Biochemist: What is the target?

Structural biologist: It is a DRBM domain-containing protein from Trifolieae, and our sequence may be just one domain of it. The site combines a helix near its N terminus, the loop that follows, and a hydrophobic stretch at its C terminus.

Biochemist: Here is the target sequence: MYKAQLQELCQRQMWNLPKYSTQQNGGLPHNPSFKASVVVNGVTFITSDAFKTTKEAQNQAALVAFTNLSSSPPSGTLSLHVFALFP

And here is the starting design, a 91-residue minibinder: SRREEEIREIERKMEIVVRAFEERHRELREMEKDDPEDSRELKEQFLRQFEEMERRMERYVGRGYTSPRVRRLRERFRRTKEELRREIRAQ

Folding the sequences together gives this model.
Amino acid sequence: MYKAQLQELCQRQMWNLPKYSTQQNGGLPHNPSFKASVVVNGVTFITSDAFKTTKEAQNQAALVAFTNLSSSPPSGTLSLHVFALFP
Amino acid sequence: SRREEEIREIERKMEIVVRAFEERHRELREMEKDDPEDSRELKEQFLRQFEEMERRMERYVGRGYTSPRVRRLRERFRRTKEELRREIRAQ
Repeated sequence: MYKAQLQELCQRQMWNLPKYSTQQNGGLPHNPSFKASVVVNGVTFITSDAFKTTKEAQNQAALVAFTNLSSSPPSGTLSLHVFALFP
Repeated sequence: SRREEEIREIERKMEIVVRAFEERHRELREMEKDDPEDSRELKEQFLRQFEEMERRMERYVGRGYTSPRVRRLRERFRRTKEELRREIRAQ
């Protein structure tokens, strides 16, 4: 859901596509807990909550990133607008 | 001369564009390994970007801004586009 939306945003901006990292944040083998992060345009977004699956954690990291990037550009944005090279 | 400088500038810009599109194609293939269903929509969107960029670059080639390097860069760009198109059709 938000993972796909974040990927589409990166593609439109010609940024590197999102890079996800997931780590187990405690829990027991029968009740695991995961957090995730995603790197977009050099900025890292981390989930505040833990989730029961890696997929849920990644989708939440994507939501955090998408929400932040949709409201303002990341700090130090250097977006190569390749289309501007050939107007 | 002035025209030679303009051609060299176009060569530099084309190199940047071609490398950026090749990099994106590699990234999309890597993401496809994890989620092939989601990759189809991204590949179709990327193909539209390829076609738009190709139209823009061709306007300059049509004005006579060409060289052996421009021709090689056009071939690289076209090859990557055709690879992407084949990948979409195989899905």

How do they fit together?

Structural biologist: Everything I say about binding comes from computed structures and outcomes, not from measurement. The binder's first helix runs past target L85 and F86 and reaches the loop from M14 to L17. Its second helix lies against target Q7, E8 and Q11 and continues toward F83 and F86.

Biochemist: I'll compare each trial with the parent, the best design so far. What does K13Y do?

Structural biologist: It is predicted to bind more weakly. In the parent, binder K13 on the first helix rests against target L85 and F86. With tyrosine, the prediction finds no reliable placement for the binder, so there are no new contacts to interpret. A rigid ring may fit here less easily than a flexible chain. We keep lysine.

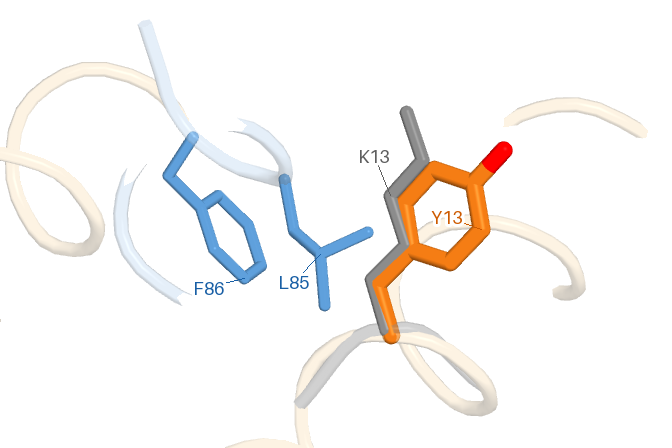
K13Y laid onto the parent's pose near target L85 and F86, with the old side chain gray, the new one orange and target residues blue. These views use one predicted model apiece and draw its polar contacts as dashes; the description keeps to bonds found in a majority of the models.

Biochemist: What about L42N, on the second helix?

Structural biologist: It comes out about level in the prediction. Binder L42 touches target Q7, E8 and Q11, and its backbone hydrogen-bonds to Q11. Asparagine makes no lasting contact, and the binder shifts: its F21 and R24 leave target M14 for L78, and its E41 forms a salt bridge with target K19. The new contacts may offset the lost ones. The parent stays.

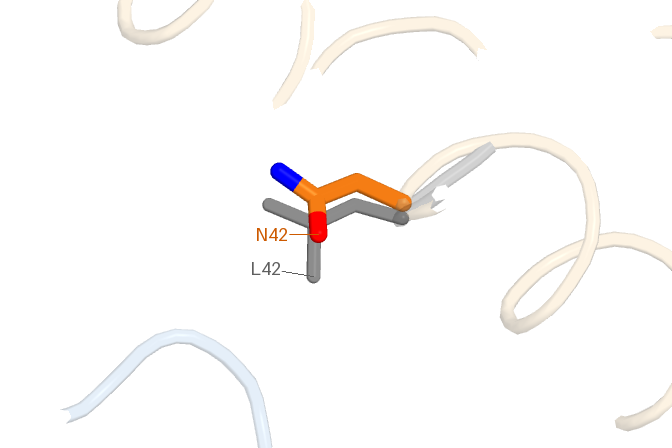
L42N, with the old binder laid onto the new pose and no target residue close enough to draw.

Biochemist: And L42G together with Q45F?

Structural biologist: That pair is expected to enhance affinity. Glycine gives up the leucine's side-chain contacts but keeps the backbone hydrogen bond to target Q11. One turn along, binder Q45 only grazes target E8, Q11 and R12, whereas phenylalanine lies against all of them. Polar side chains like these have carbon-rich stems that a ring can cover, and glycine may make room for it, though this trial cannot divide the credit. Binder D35 also gains a salt bridge with target K3. Both substitutions go into the new parent.

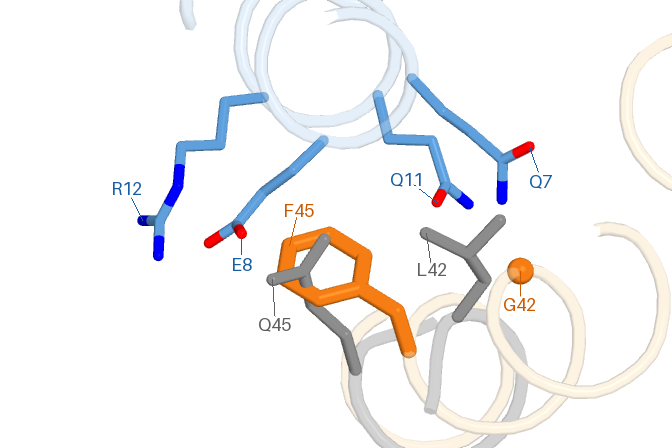
L42G and Q45F with target Q7, E8, Q11 and R12.

Biochemist: How does I10V fare?

Structural biologist: It comes out behind in the prediction. Binder I10, on the first helix, only brushes target F86, and so does valine. The contacts don't explain the loss, although valine is generally less favorable in a helix. Isoleucine stays.

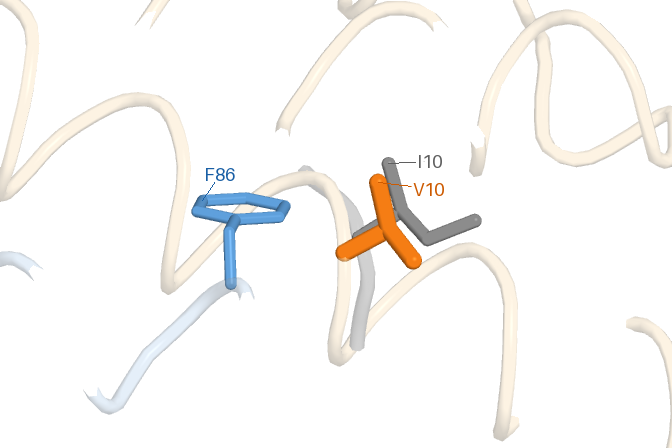
I10V beside target F86.

Biochemist: What happens with Q49Y?

Structural biologist: The variant is predicted to bind more weakly. Binder Q49, on the second helix, hydrogen-bonds to the backbone of target Q11 and touches F83. Tyrosine lies against target Q11, R12 and F83 but loses that bond, and binder F45 loses its contact with R12. I infer that the ring competes with its neighbor while giving up a well-placed polar interaction. We keep glutamine.

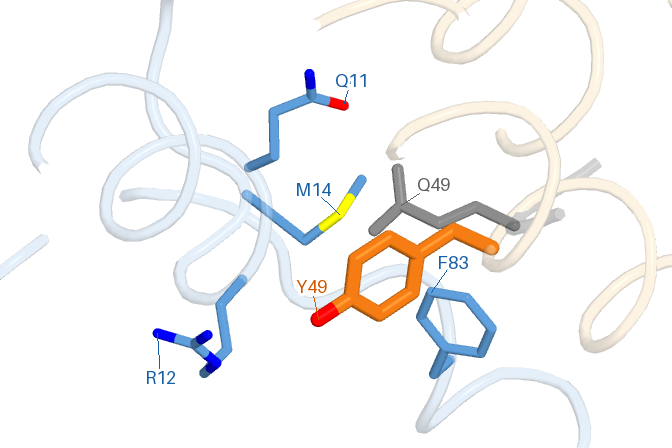
Q49Y with target Q11, R12, M14 and F83.

Biochemist: What does E27F do on the first helix?

Structural biologist: It is expected to reduce affinity sharply. Binder E27 lies along target N16 and L17, hydrogen-bonding to N16 and to the backbone of L17. With phenylalanine, the binder has no dependable predicted position. A ring cannot make those bonds, which plausibly leaves the target loop without an anchor. Glutamate stays.

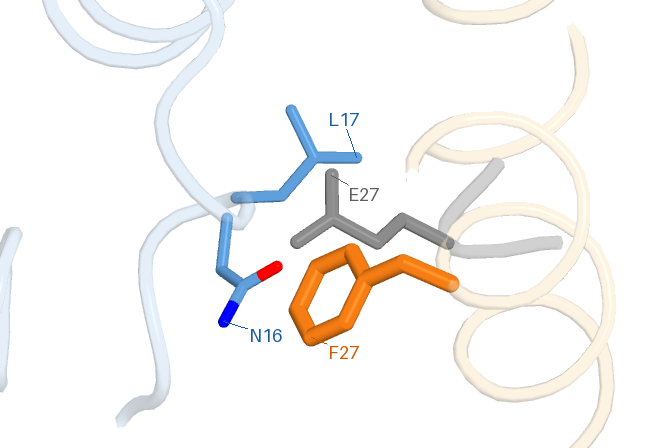
E27F beside target N16 and L17.

Biochemist: And F46A, on the second helix?

Structural biologist: This one comes out ahead in the prediction. Binder residue 46 hardly reaches target Q11 as either phenylalanine or alanine, so the effect looks indirect. Binder K13 gains a hydrogen bond to the backbone of target L85, R24 gains one to target Q11, and F50 meets target M14, while several contacts with target F83 disappear. Removing the ring may let the helices settle differently. A46 is carried forward.

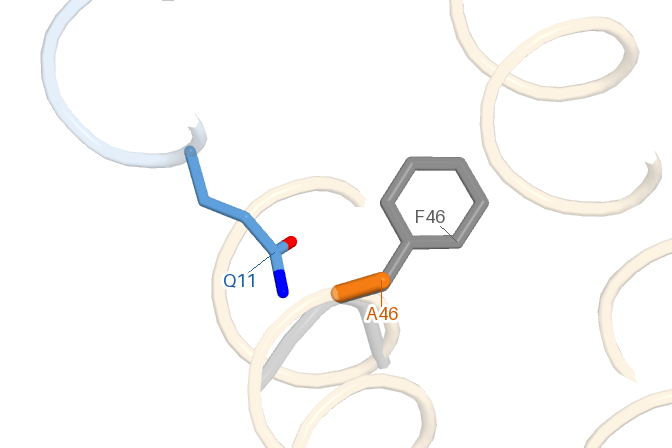
F46A near target Q11.

Biochemist: What about F45T with R56Y?

Structural biologist: Together they are predicted to bind more weakly than the parent. Threonine at binder position 45 reaches only target Q11, leaving E8 and R12 uncovered. Further along the second helix, tyrosine keeps the arginine's hydrogen bond to the backbone of target F83 and its contact with F86, and adds contact with F83. The lost coverage at 45 is a plausible cause, but neither substitution appears alone. Neither is kept.

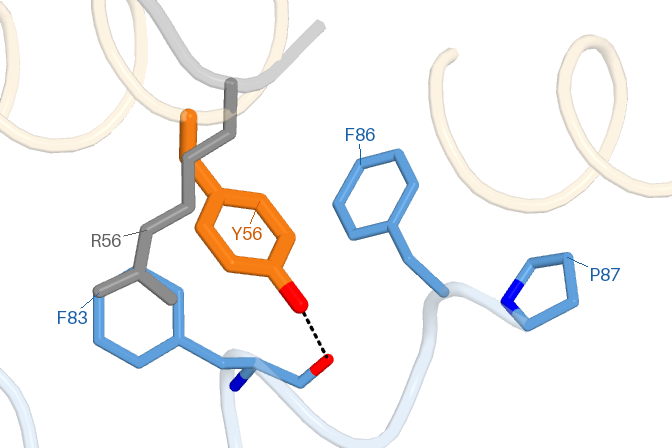
R56Y with target F83, F86 and P87.

Biochemist: How about E27Q with F45W?

Structural biologist: That combination falls far behind in the prediction. Yet binder Q27 still hydrogen-bonds to the backbone of target L17 and also bonds to N16, while W45 covers target E8, Q11 and R12 as phenylalanine does. Binder K13 loses its bond to target L85, but the contacts don't account for so large a drop. The lost charge, the larger ring or both could matter. The parent is unchanged.

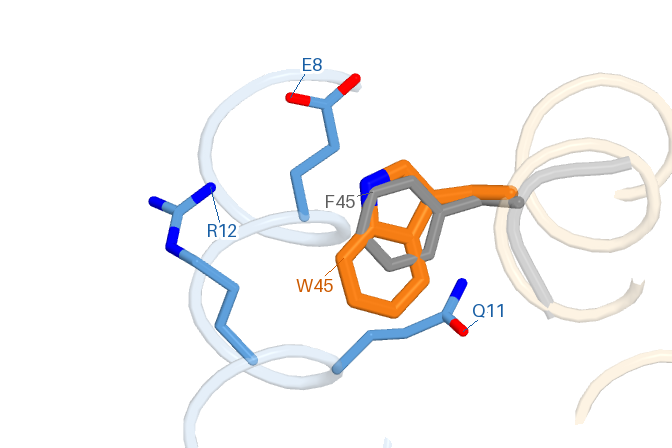
F45W with target E8, Q11 and R12.

Biochemist: What does G42V do?

Structural biologist: It is predicted to bind much more weakly. Valine keeps the glycine's backbone hydrogen bond to target Q11 and adds contact with Q7 and Q11. However, binder R24 loses its hold on Q11, and binder K13 its bond to target L85. With F45 in place, a branched side chain here may crowd Q11 and disturb the fit around it. Glycine stays.

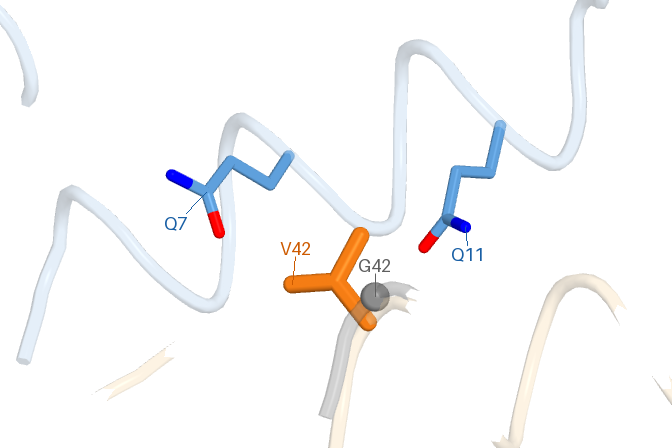
G42V with target Q7 and Q11.

Biochemist: And G42L with F45Q, which restores the starting residues at those positions?

Structural biologist: A large reduction in affinity is expected. The binder moves away from its arrangement around target Q11. Its L42 now touches target N41 and G42, and its Q45 lies against target W15 and N16, hydrogen-bonding to N16. This supports the value of the binder's G42 and F45 as a pair, and we keep both.

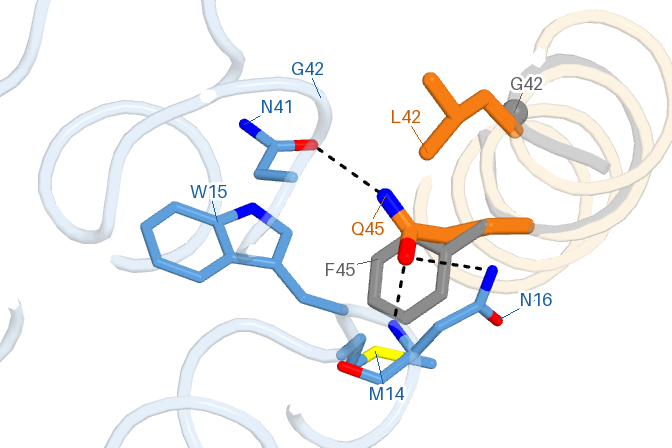
G42L and F45Q, with the old binder laid onto the new pose, beside target M14, W15, N16, N41 and G42.

Biochemist: What is the result for E27V?

Structural biologist: It comes out far behind in the prediction, and the binder cannot be placed with any certainty. Valine can supply neither the reach of binder E27 along target N16 and L17 nor its hydrogen bond to the L17 backbone. Since large and small hydrophobic residues both fare badly, size alone is unlikely to be the problem. We keep glutamate.

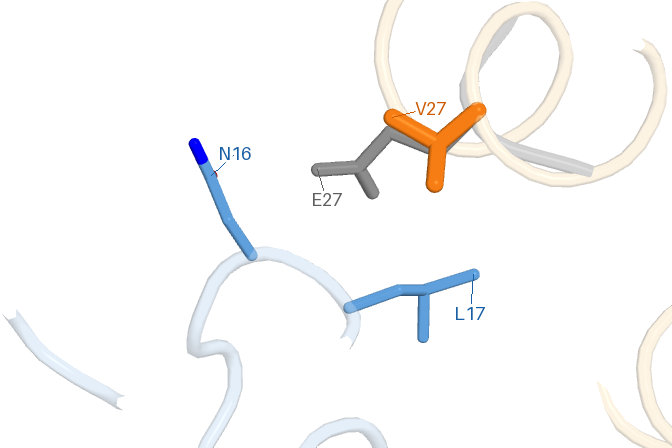
E27V laid onto the parent's pose, near target N16 and L17.

Biochemist: What about K13R?

Structural biologist: Predicted affinity is essentially unchanged. Like binder K13, arginine rests against target L85 and F86 and hydrogen-bonds to the L85 backbone. Taken with the tyrosine result, this suggests the position suits a long, flexible chain with a positive tip. Lysine remains in the parent.

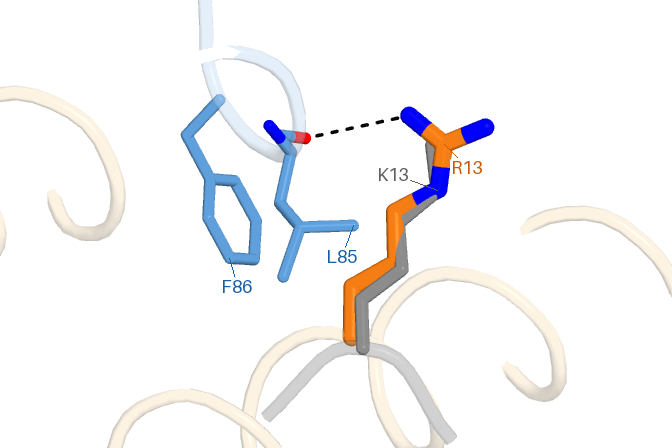
K13R with target L85 and F86.

Biochemist: How do E27D and L28V do together?

Structural biologist: They are expected to reduce affinity greatly. Aspartate keeps the charge at binder position 27 but is shorter, so it only skims target N16 and loses the bond to the L17 backbone. Valine at 28 loses the leucine's contact with target L17, and binder R24 lets go of L17 too. Reach toward this loop seems important, though I can't assign the loss to either substitution. Both are dropped.

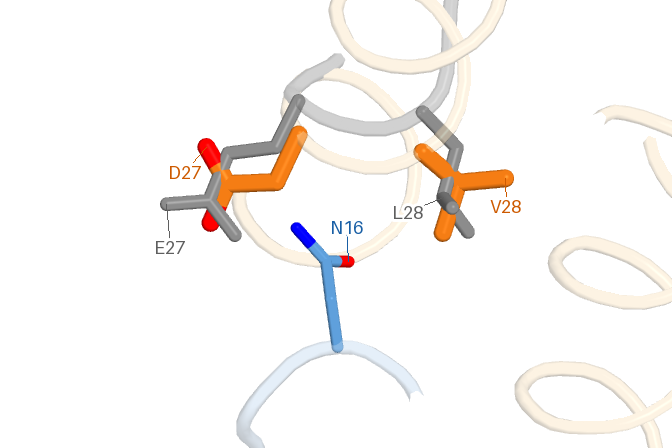
E27D and L28V, with the old binder laid onto the new pose, near target N16.

Biochemist: What does D38L do, early in the second helix?

Structural biologist: The variant is predicted to bind more tightly. Binder D38 offers only a backbone hydrogen bond to target Q7. Leucine keeps it and also nestles against target K3, A4 and Q7. The alanine's methyl group and the stems of its neighbors probably make a better surface for leucine than for a short, charged side chain. Elsewhere, binder F21 regains target M14 and F83, while K13 and R24 lose their bonds to target L85 and Q11, so those bonds appear dispensable. L38 joins the parent.

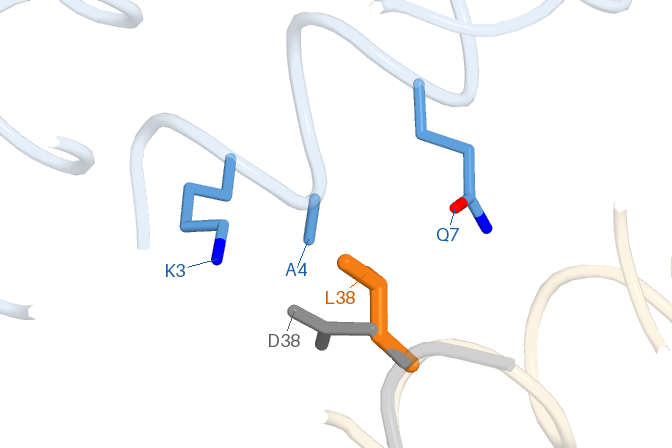
D38L with target K3, A4 and Q7.

Biochemist: And M57T, further along that helix?

Structural biologist: It makes no clear difference to predicted binding. Threonine touches target F86 just as binder M57 does, and binder I10 now meets F86 as well. With many binder residues around that ring, a smaller one here may be easy to accommodate. Methionine stays.

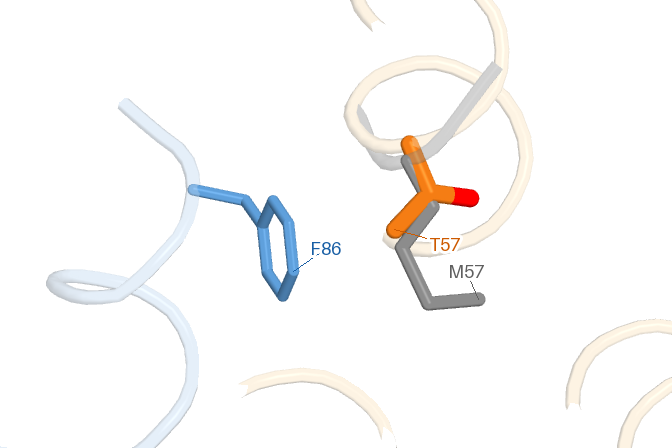
M57T beside target F86.

Biochemist: Which design is best overall?

Structural biologist: The one carrying D38L, L42G, Q45F and F46A. It comes out far ahead of the starting design in the prediction, and its interface is modelled with confidence.

Its sequence is: SRREEEIREIERKMEIVVRAFEERHRELREMEKDDPELSREGKEFALRQFEEMERRMERYVGRGYTSPRVRRLRERFRRTKEELRREIRAQ

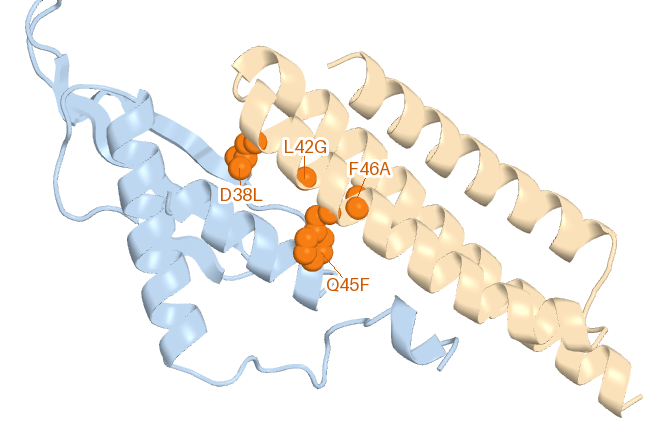
The final complex, with the target pale blue, the binder pale orange and the side chains that differ from the start as orange spheres.

Biochemist: So what does this target want from a binder?

Structural biologist: Along the target's N-terminal helix, the predictions favor hydrophobic cover: binder L38 against K3, A4 and Q7, and binder F45 across E8, Q11 and R12. They favor glycine at 42 and alanine at 46 alongside that ring, and glutamine at 49 to bond with the backbone of target Q11.

At the target loop, they favor binder E27, with the length and polarity to reach N16 and the L17 backbone, flanked by R24 and L28. At the C-terminal end, target F83, L85 and F86 are enclosed by binder residues including V17, F21, M53, R56 and Y60. There, binder position 13 accepts lysine or arginine, and 57 accepts methionine or threonine.

The predictions argue against hydrophobic residues at binder position 27, tyrosine at 13 or 49, and valine at 10 or, beside F45, at 42. Extra contact is not favored when it seems to come at the cost of a well-placed hydrogen bond or a neighbor's fit.